User: The target is bacterial large ribosomal subunit protein uL18.

Target sequence: MPKDKNSQRLRNVRHARVRKKVEGSPEQPRLCVFRSLKSIYAQVIDDSQGHTLASASSRESAISGAKSTGKTNSANQVGKLIAERAVSNGVSKVVFDRGGYKYHGRVKALADGAREGGLTF

Starting nanobody, numbered sequentially along the chain: EVQLVESGGGLVQPGGSLTLSCAASGFTVSKLNMAWYRQAPGKKRELVAYINKMGSTLYMKSVKGRFTISRDNAKNSVYLQMNSLRAEDTAVYYCAADDDEYEKEYWGQGTLVTVSS

Predicted structure:
């Protein structure tokens, strides 16, 4: 059996050290995901200047006004919206940053929507 | 159990600064997504600032450039540095934690910030 506290702490440290920090550039900005229980947010960030080039969230009226679409459908719509806004600002290629979340569910749906909306990653 | 205790609220003049603190217990702040929300009288509670587990931050448009969210893992605390305060920033500020693994939200009791001359 693993040691209770020490094993868990060591695993957590190793996971943190193994997790690769995703950084964007002006040519390929970072598409970052922020997720809460009820909402999902996305930003396209130029890490070299610390600038947010585009943002979108599921709390915006265009998305929150779509009744009974479910959290996954809302995440897909956020992906499409962030892509539209990024493309409008001249961004076509991004580096996807899962924000520490597993690539499934709402995070995957957002990524799928962003690709459908014209972003490459 | 999980507790979030906000402090640092008070009365401040327009243009002033204030630092809110959120002391967490029952979990490690670096393992959850942390946020500050605020609720002004007669308004909906709204997200002010968010810091995810990887350290990336998100701010509402009206506070970006004036407010900074930060995390101190050694003190197991989250902070909101508020600069260039305006009357519209008057609200009860809440610290919140979002545990996406168990799909749970945790909330503090709130701290009042009043911006008034």
């Amino acid at each position: 059996m693993p040691k209770d506290k020490n094993s868990q702490r060591l695993r957590n440290v190793r996971h943190a050290r193994v997790r690769k920090k995703v950084e964007g550039s002006p040519e390929q900005p970072r598409l970052c995901v922020f997720r809460s229980l009820k909402s999902i947010y996305a930003q396209v960030i130029d890490d070299s200047q610390g600038h947010t080039l585009a943002s979108a969230s599921s709390r915006e009226s265009a998305i929150s006004g779509a009744k009974s679409t479910g959290k996954t459908n809302s995440a897909n719509q956020v992906g499409k919206l962030i892509a539209e806004r990024a493309v409008s600002n001249g961004v076509s290629k991004v580096v996807f940053d899962r924000g520490g979340y597993k690539y499934h569910g709402r995070v995957k749906a957002l990524a799928d929507g962003a690709r459908e909306g014209g972003l490459t990653f | 159990e999980v507790q979030l205790v906000e402090s640092g609220g008070g009365l401040v003049q327009p243009g002033g600064s204030l630092t809110l603190s959120c002391a967490a217990s029952g979990f490690t702040v670096s393992k959850l997504n942390m946020a500050w929300y605020r609720q002004a009288p007669g308004k909906k509670r709204e997200l002010v600032a968010y810091i995810n587990k990887m350290g990336s931050t998100l701010y509402m448009k009206s506070v970006k450039g004036r407010f900074t969210i930060s995390r101190d893992n050694a003190k197991n605390s989250v902070y909101l540095q508020m600069n260039s305060l305006r009357a519209e920033d008057t609200a009860v500020y809440y610290c919140a934690a979002d545990d996406d693994e168990y799909e749970k939200e945790y909330w503090g009791q709130g701290t009042l910030v009043t911006v008034s001359s």

All structures and binding effects are predictions, not measurements, and may be mistaken.

How does the first trial, Lys31Ser/Asp98Ala in the nanobody, fare?

Model: It ranks far worse than the start. In CDR1, Lys31 has no lasting target contact, while Asp98 in CDR3 only brushes target Arg35, Ser36 and Leu37. The variant has no reliable pose, which these sparse contacts do not explain.

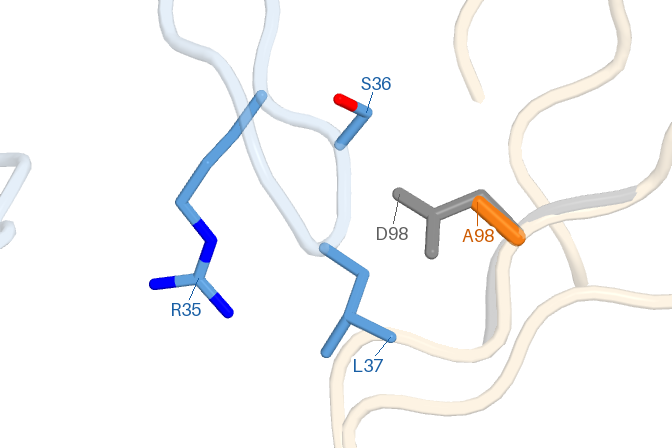
Asp98Ala near target Arg35, Ser36 and Leu37, with the old side chain gray, the new one orange and target residues blue. In every panel, a dashed line is a polar contact in that particular model; the text goes by what most predictions agree on, which may be fewer bonds.

User: What about Lys31Ser alone?

Model: It is predicted to be harmless, ranking about level with the start, which remains the running best. Neither side chain holds a target contact. By inference, Asp98Ala causes the previous loss.

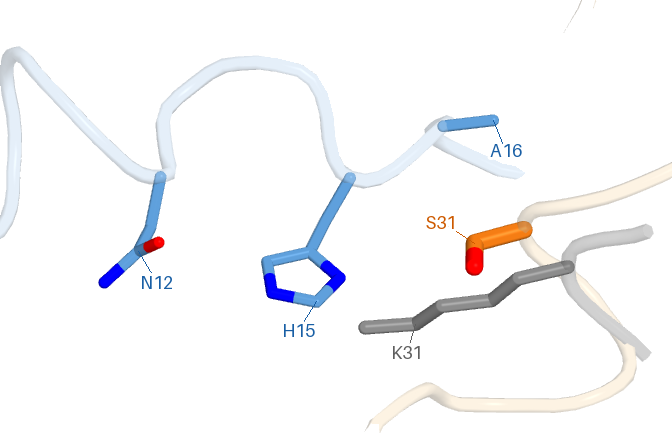
Lys31Ser with target Asn12, His15 and Ala16.

User: And Lys53Ser?

Model: The calculation strongly disfavors it. Lys53 in CDR2 lies against target Gly100, and the serine variant cannot be placed with confidence. Glycine leaves its backbone exposed, and serine may be too short to cover it.

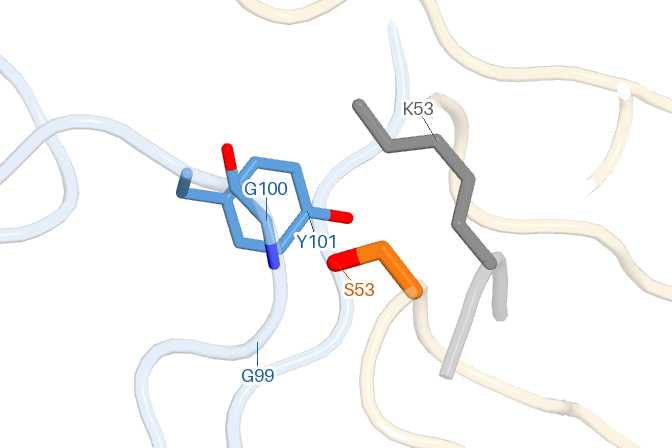
Lys53Ser with target Gly99, Gly100 and Tyr101.

User: How does Asn52Phe/Thr57Ala do?

Model: It underperforms in silico. In CDR2, Asn52 rests on target Phe34, and Thr57 grazes target Phe34 and Gln43. The new pose is uncertain. An added ring might crowd the site, but neither mutation is isolated.

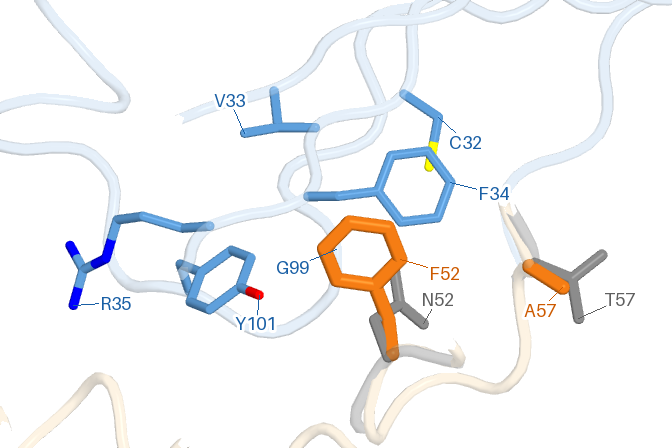
Asn52Phe/Thr57Ala with target Val33, Phe34 and Gly99.

User: What does Glu105Ile do?

Model: It is predicted to be very harmful. Glu105 in CDR3 sits against target Leu37, and with isoleucine no dependable pose emerges. A hydrophobic neighbor is apparently not reason enough to remove a polar side chain.

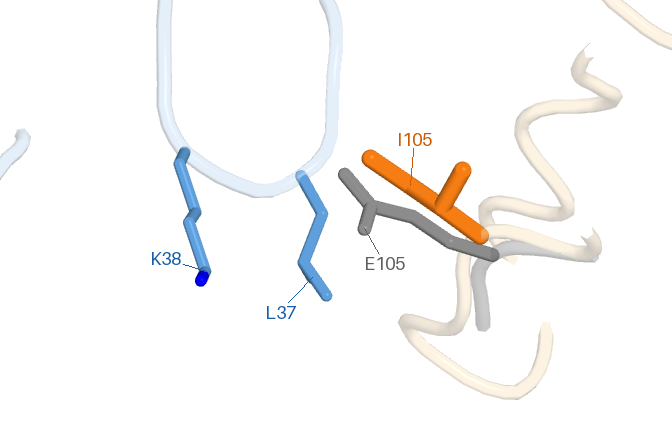
Glu105Ile with target Leu37 and Lys38.

User: And Tyr50Ser/Leu58Tyr?

Model: This pair ranks far worse. Binder Tyr50 lies against target Phe34 and Arg35, hydrogen bonding to the Arg35 backbone and to Tyr101. Binder Leu58 covers target Phe34 and Tyr41. Shrinking one and enlarging the other probably spoils the fit to this aromatic patch, though the resulting pose is unclear.

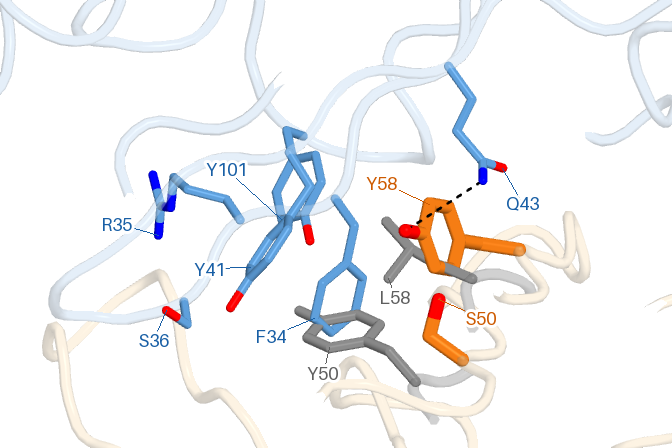
Tyr50Ser/Leu58Tyr with target Phe34, Arg35, Tyr41 and Tyr101.

User: What about Glu105Leu?

Model: It is disfavored by the calculation, though less severely than isoleucine. Glutamate's contact with target Leu37 again gives way to an unreliable pose. Together, the two trials suggest that its charge or hydrogen bonding ability matters.

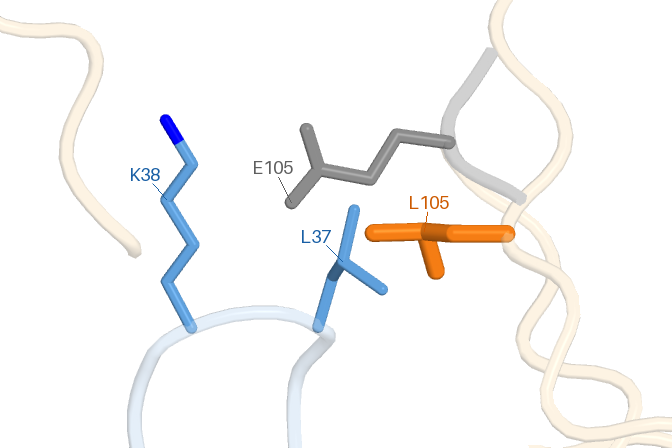
Glu105Leu with target Leu37 and Lys38.

User: How does Thr57Ile/Tyr59Asp fare?

Model: It outperforms the start in silico and becomes the running best. Binder Ile57, like threonine, only skims target Phe34 and Gln43. Binder Tyr59 has no steady contact, whereas Asp59 hydrogen bonds to target Thr52 and, through its own backbone, to target Gln43. That points to aspartate, a good acceptor for a threonine hydroxyl, but the mutations are not tested separately.

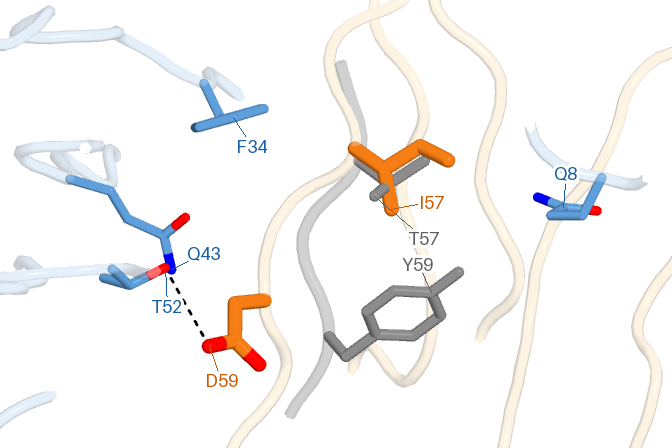
Thr57Ile/Tyr59Asp with target Phe34, Gln43 and Thr52.

User: From there, what does Asp59Glu do?

Model: It ranks worse than the running best. Glutamate loses the bonds to target Gln43 and Thr52, keeping only a faint touch on Gln43. The charge is unchanged, so the extra methylene probably misplaces the carboxylate.

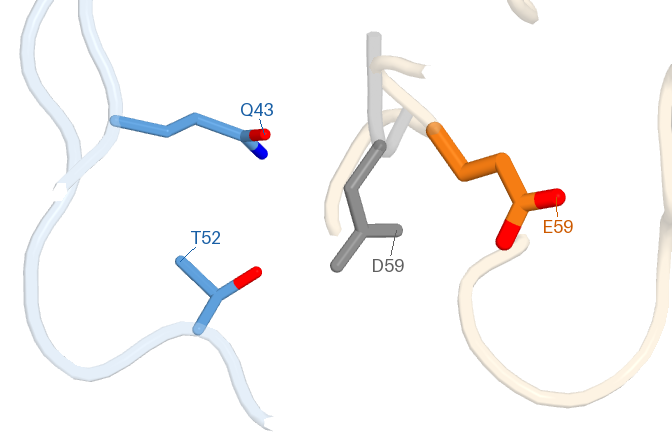
Asp59Glu with target Gln43 and Thr52.

User: And Tyr50His/Asn52Arg?

Model: This is predicted to destabilize the complex greatly. In the running best, Tyr50 bonds to target Tyr101 and the Arg35 backbone, while Asn52 nestles against target Gly99. The variant has no trustworthy pose. Histidine may fall short of those partners, or arginine may be too bulky.

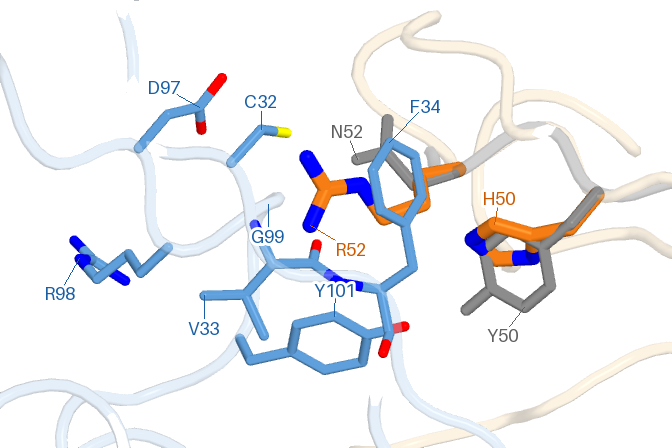
Tyr50His/Asn52Arg with target Phe34, Gly99 and Tyr101.

User: What about Asp59His?

Model: It underperforms in silico. Histidine merely grazes target Gln43 and loses both of aspartate's bonds, although binder Lys64 picks up one to target Thr52. As with glutamate, a larger side chain seems to fit less well.

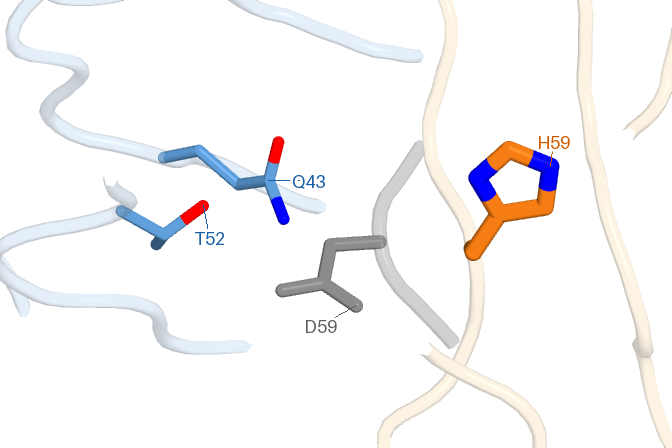
Asp59His with target Gln43 and Thr52.

User: How does Leu58Thr/Asp100Met do?

Model: The calculation disfavors it. Binder Leu58 packs against target Phe34, Tyr41 and Gln43, whereas threonine makes only glancing contacts. In CDR3, position 100 trades target Tyr101 for Arg35 and Leu37. The pose shifts, and binder Tyr50 exchanges its hydrogen bonds for one to the target Val33 backbone. The new contacts apparently do not compensate.

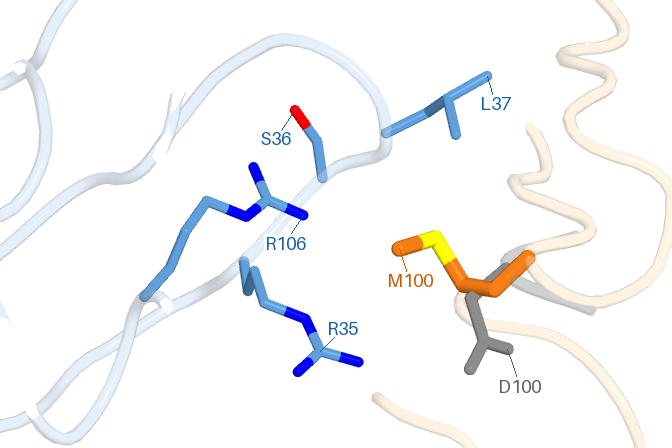
Asp100Met with target Arg35, Ser36 and Leu37.

User: And Asn52Thr/Ile57Trp?

Model: It is predicted to be harmful. Threonine keeps asparagine's contact with target Gly99, but tryptophan loses even isoleucine's light touch on target Phe34 and Gln43. The nanobody moves, giving up its Tyr50 hydrogen bonds and its Lys53 contact with target Gly100. Either mutation could be responsible.

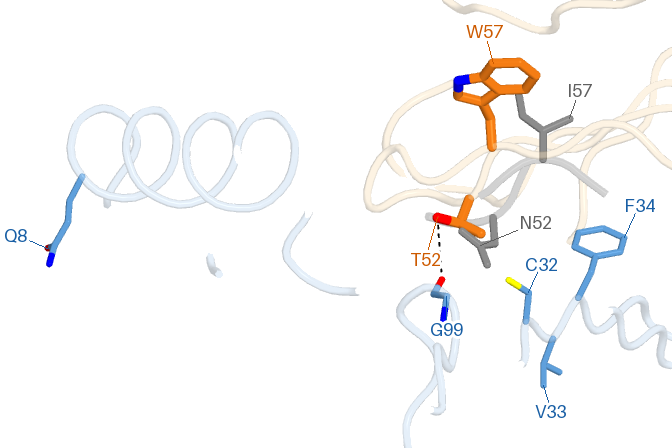
Asn52Thr/Ile57Trp with target Gln8, Phe34 and Gly99.

User: What does Asp98His do?

Model: It is favored by the calculation and joins Thr57Ile/Tyr59Asp in the running best. Aspartate hardly reaches target Arg35 and Tyr101, while histidine settles against target Ser36. Binder Ile57 gains a backbone hydrogen bond to target Gln43, though binder Asn33 stops packing against target Tyr101. The ring plausibly fills space that aspartate and alanine cannot.

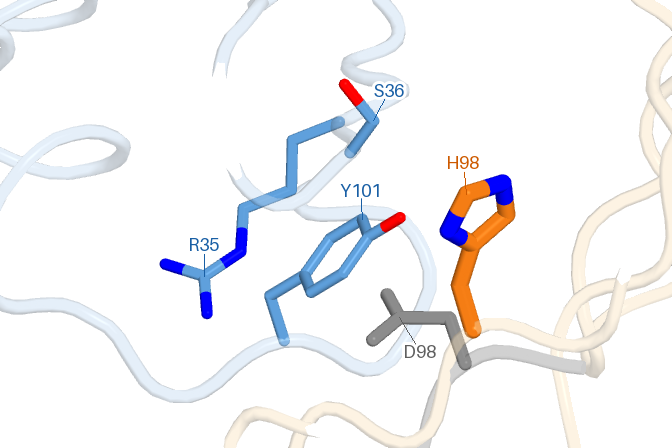
Asp98His with target Arg35, Ser36 and Tyr101.

User: What about Leu58Trp/Lys104Arg?

Model: It ranks far worse. Unlike leucine, tryptophan leaves target Phe34 and Tyr41, lying against Gln43 and Ile45. Binder position 104 just brushes target Leu37 either way. The pose moves and binder Tyr50 loses its hydrogen bonds. Tryptophan's bulk is the likelier cause, though it is not isolated.

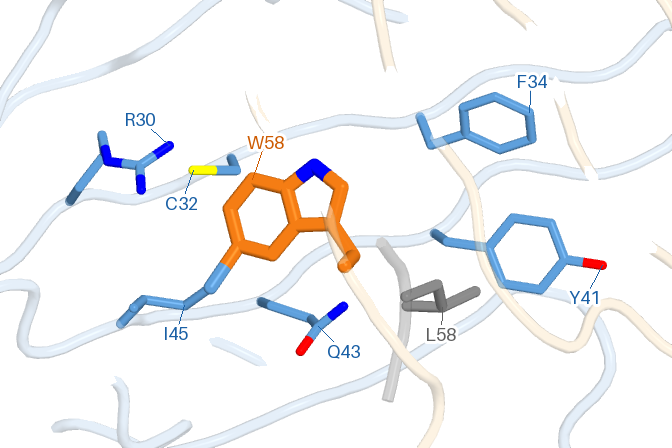
Leu58Trp with target Phe34, Tyr41, Gln43 and Ile45.

User: And Tyr50Val/Asp59Gly?

Model: The pair is predicted to destabilize the complex. Valine still touches target Phe34 but lacks tyrosine's hydroxyl and its bonds. Glycine retains the backbone bond to target Gln43 but has no side chain for target Thr52. Binder Lys53 and Ser56 also lose their bonds to target Gly100 and Arg30, with Ser56 turning to target Asp97.

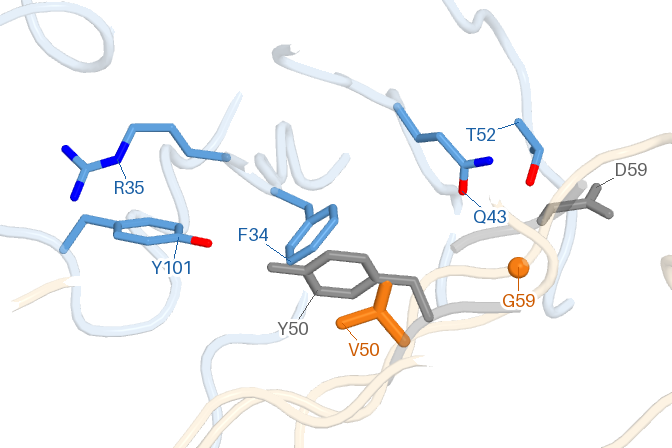
Tyr50Val/Asp59Gly with target Phe34, Arg35, Gln43 and Thr52.

User: How does Asn33Phe/Tyr50Asp fare?

Model: It underperforms badly in silico. Binder Asn33, in CDR1, and Tyr50 both hydrogen bond to target Tyr101. Phenylalanine cannot make that bond, and aspartate offers no ring to target Phe34, which may be why no convincing pose appears.

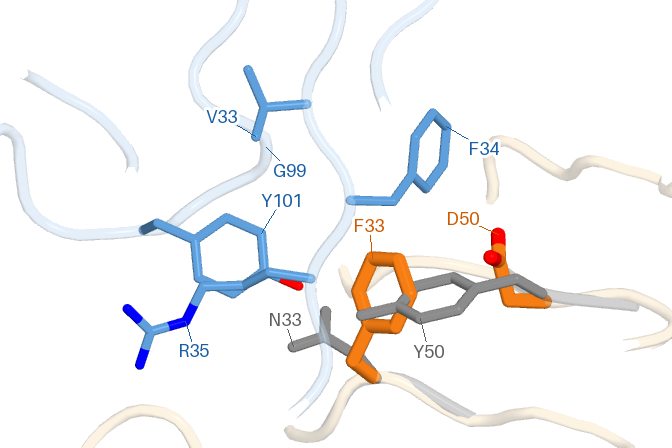
Asn33Phe/Tyr50Asp with target Phe34, Arg35 and Tyr101.

User: What about Lys53Tyr/His98Glu?

Model: It is strongly disfavored by the calculation. Binder Lys53 rests on target Gly100 and bonds to its backbone, while binder His98 meets target Ser36. Replacing both leaves the pose unresolved, so their contributions cannot be separated.

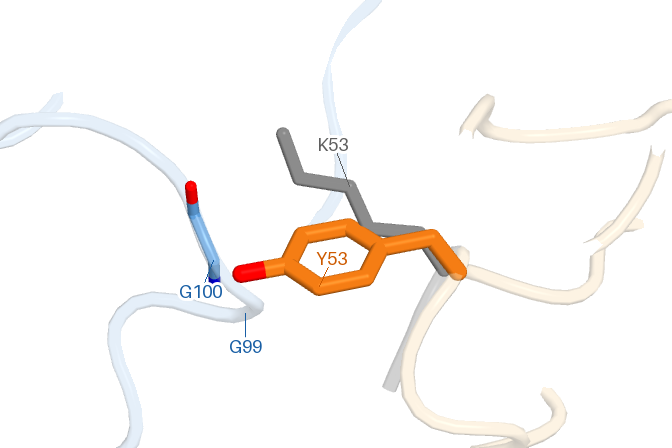
Lys53Tyr with target Gly99 and Gly100.

User: And Asn33Asp?

Model: It ranks better and becomes the running best. Aspartate keeps the hydrogen bond to target Tyr101 and also packs against it. The pose shifts: binder Asn52 bonds to the target Val33 backbone, and the backbone of binder Asp100 to target Arg35. Binder Tyr50 gives up its bond to Tyr101 and its packing on Arg35. A carboxylate may accept the target's phenolic hydrogen better than a similarly sized amide does.

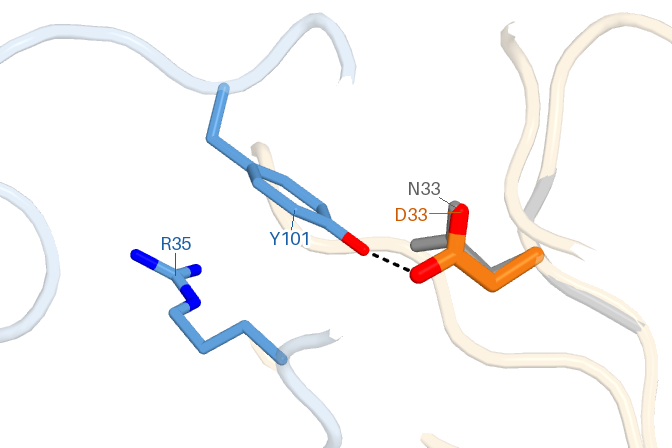
Asn33Asp with target Arg35 and Tyr101.

User: Which design is best overall?

Model: The one carrying Asn33Asp/Thr57Ile/Tyr59Asp/Asp98His, which ranks far better than the start and has a confidently predicted interface.

Its sequence: EVQLVESGGGLVQPGGSLTLSCAASGFTVSKLDMAWYRQAPGKKRELVAYINKMGSILDMKSVKGRFTISRDNAKNSVYLQMNSLRAEDTAVYYCAAHDDEYEKEYWGQGTLVTVSS

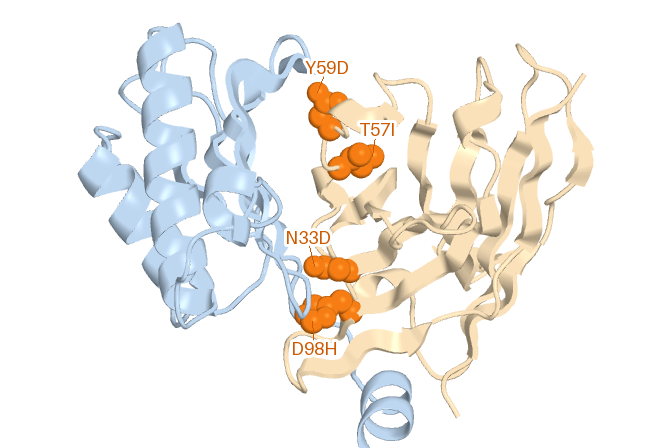
The whole final complex, target pale blue and binder pale orange, with side chains that differ from the start as orange spheres.

User: What does this target want from a binder?

Model: The predictions favor a CDR2 fitted to target Phe34 and Tyr41, with an aromatic, hydrogen bonding Tyr50 and a medium-sized, hydrophobic Leu58. Around them, the binder's small polar Asn52 and Ser56 bond to target Val33 and Arg30, and its long Lys53 and Met54 cover the target's Gly99 to Tyr101 loop. Binder Ile57 and Asp59 offer backbone bonds to target Gln43.

They also favor short carboxylates facing target hydroxyls: binder Asp33 for Tyr101 and Asp59 for Thr52. In CDR3, the His98 ring and polar Glu105 engage target Leu37 and its backbone, Asp100 lies against target Tyr101, and Glu103 forms a salt bridge with target Arg35.

In the binder, they disfavor serine at 53, glutamate or histidine at 59, isoleucine or leucine at 105 and, by inference, alanine at 98. Every replacement of Tyr50, Asn52 or Leu58 also ranks lower, but always alongside another mutation, so the case for keeping each is less direct.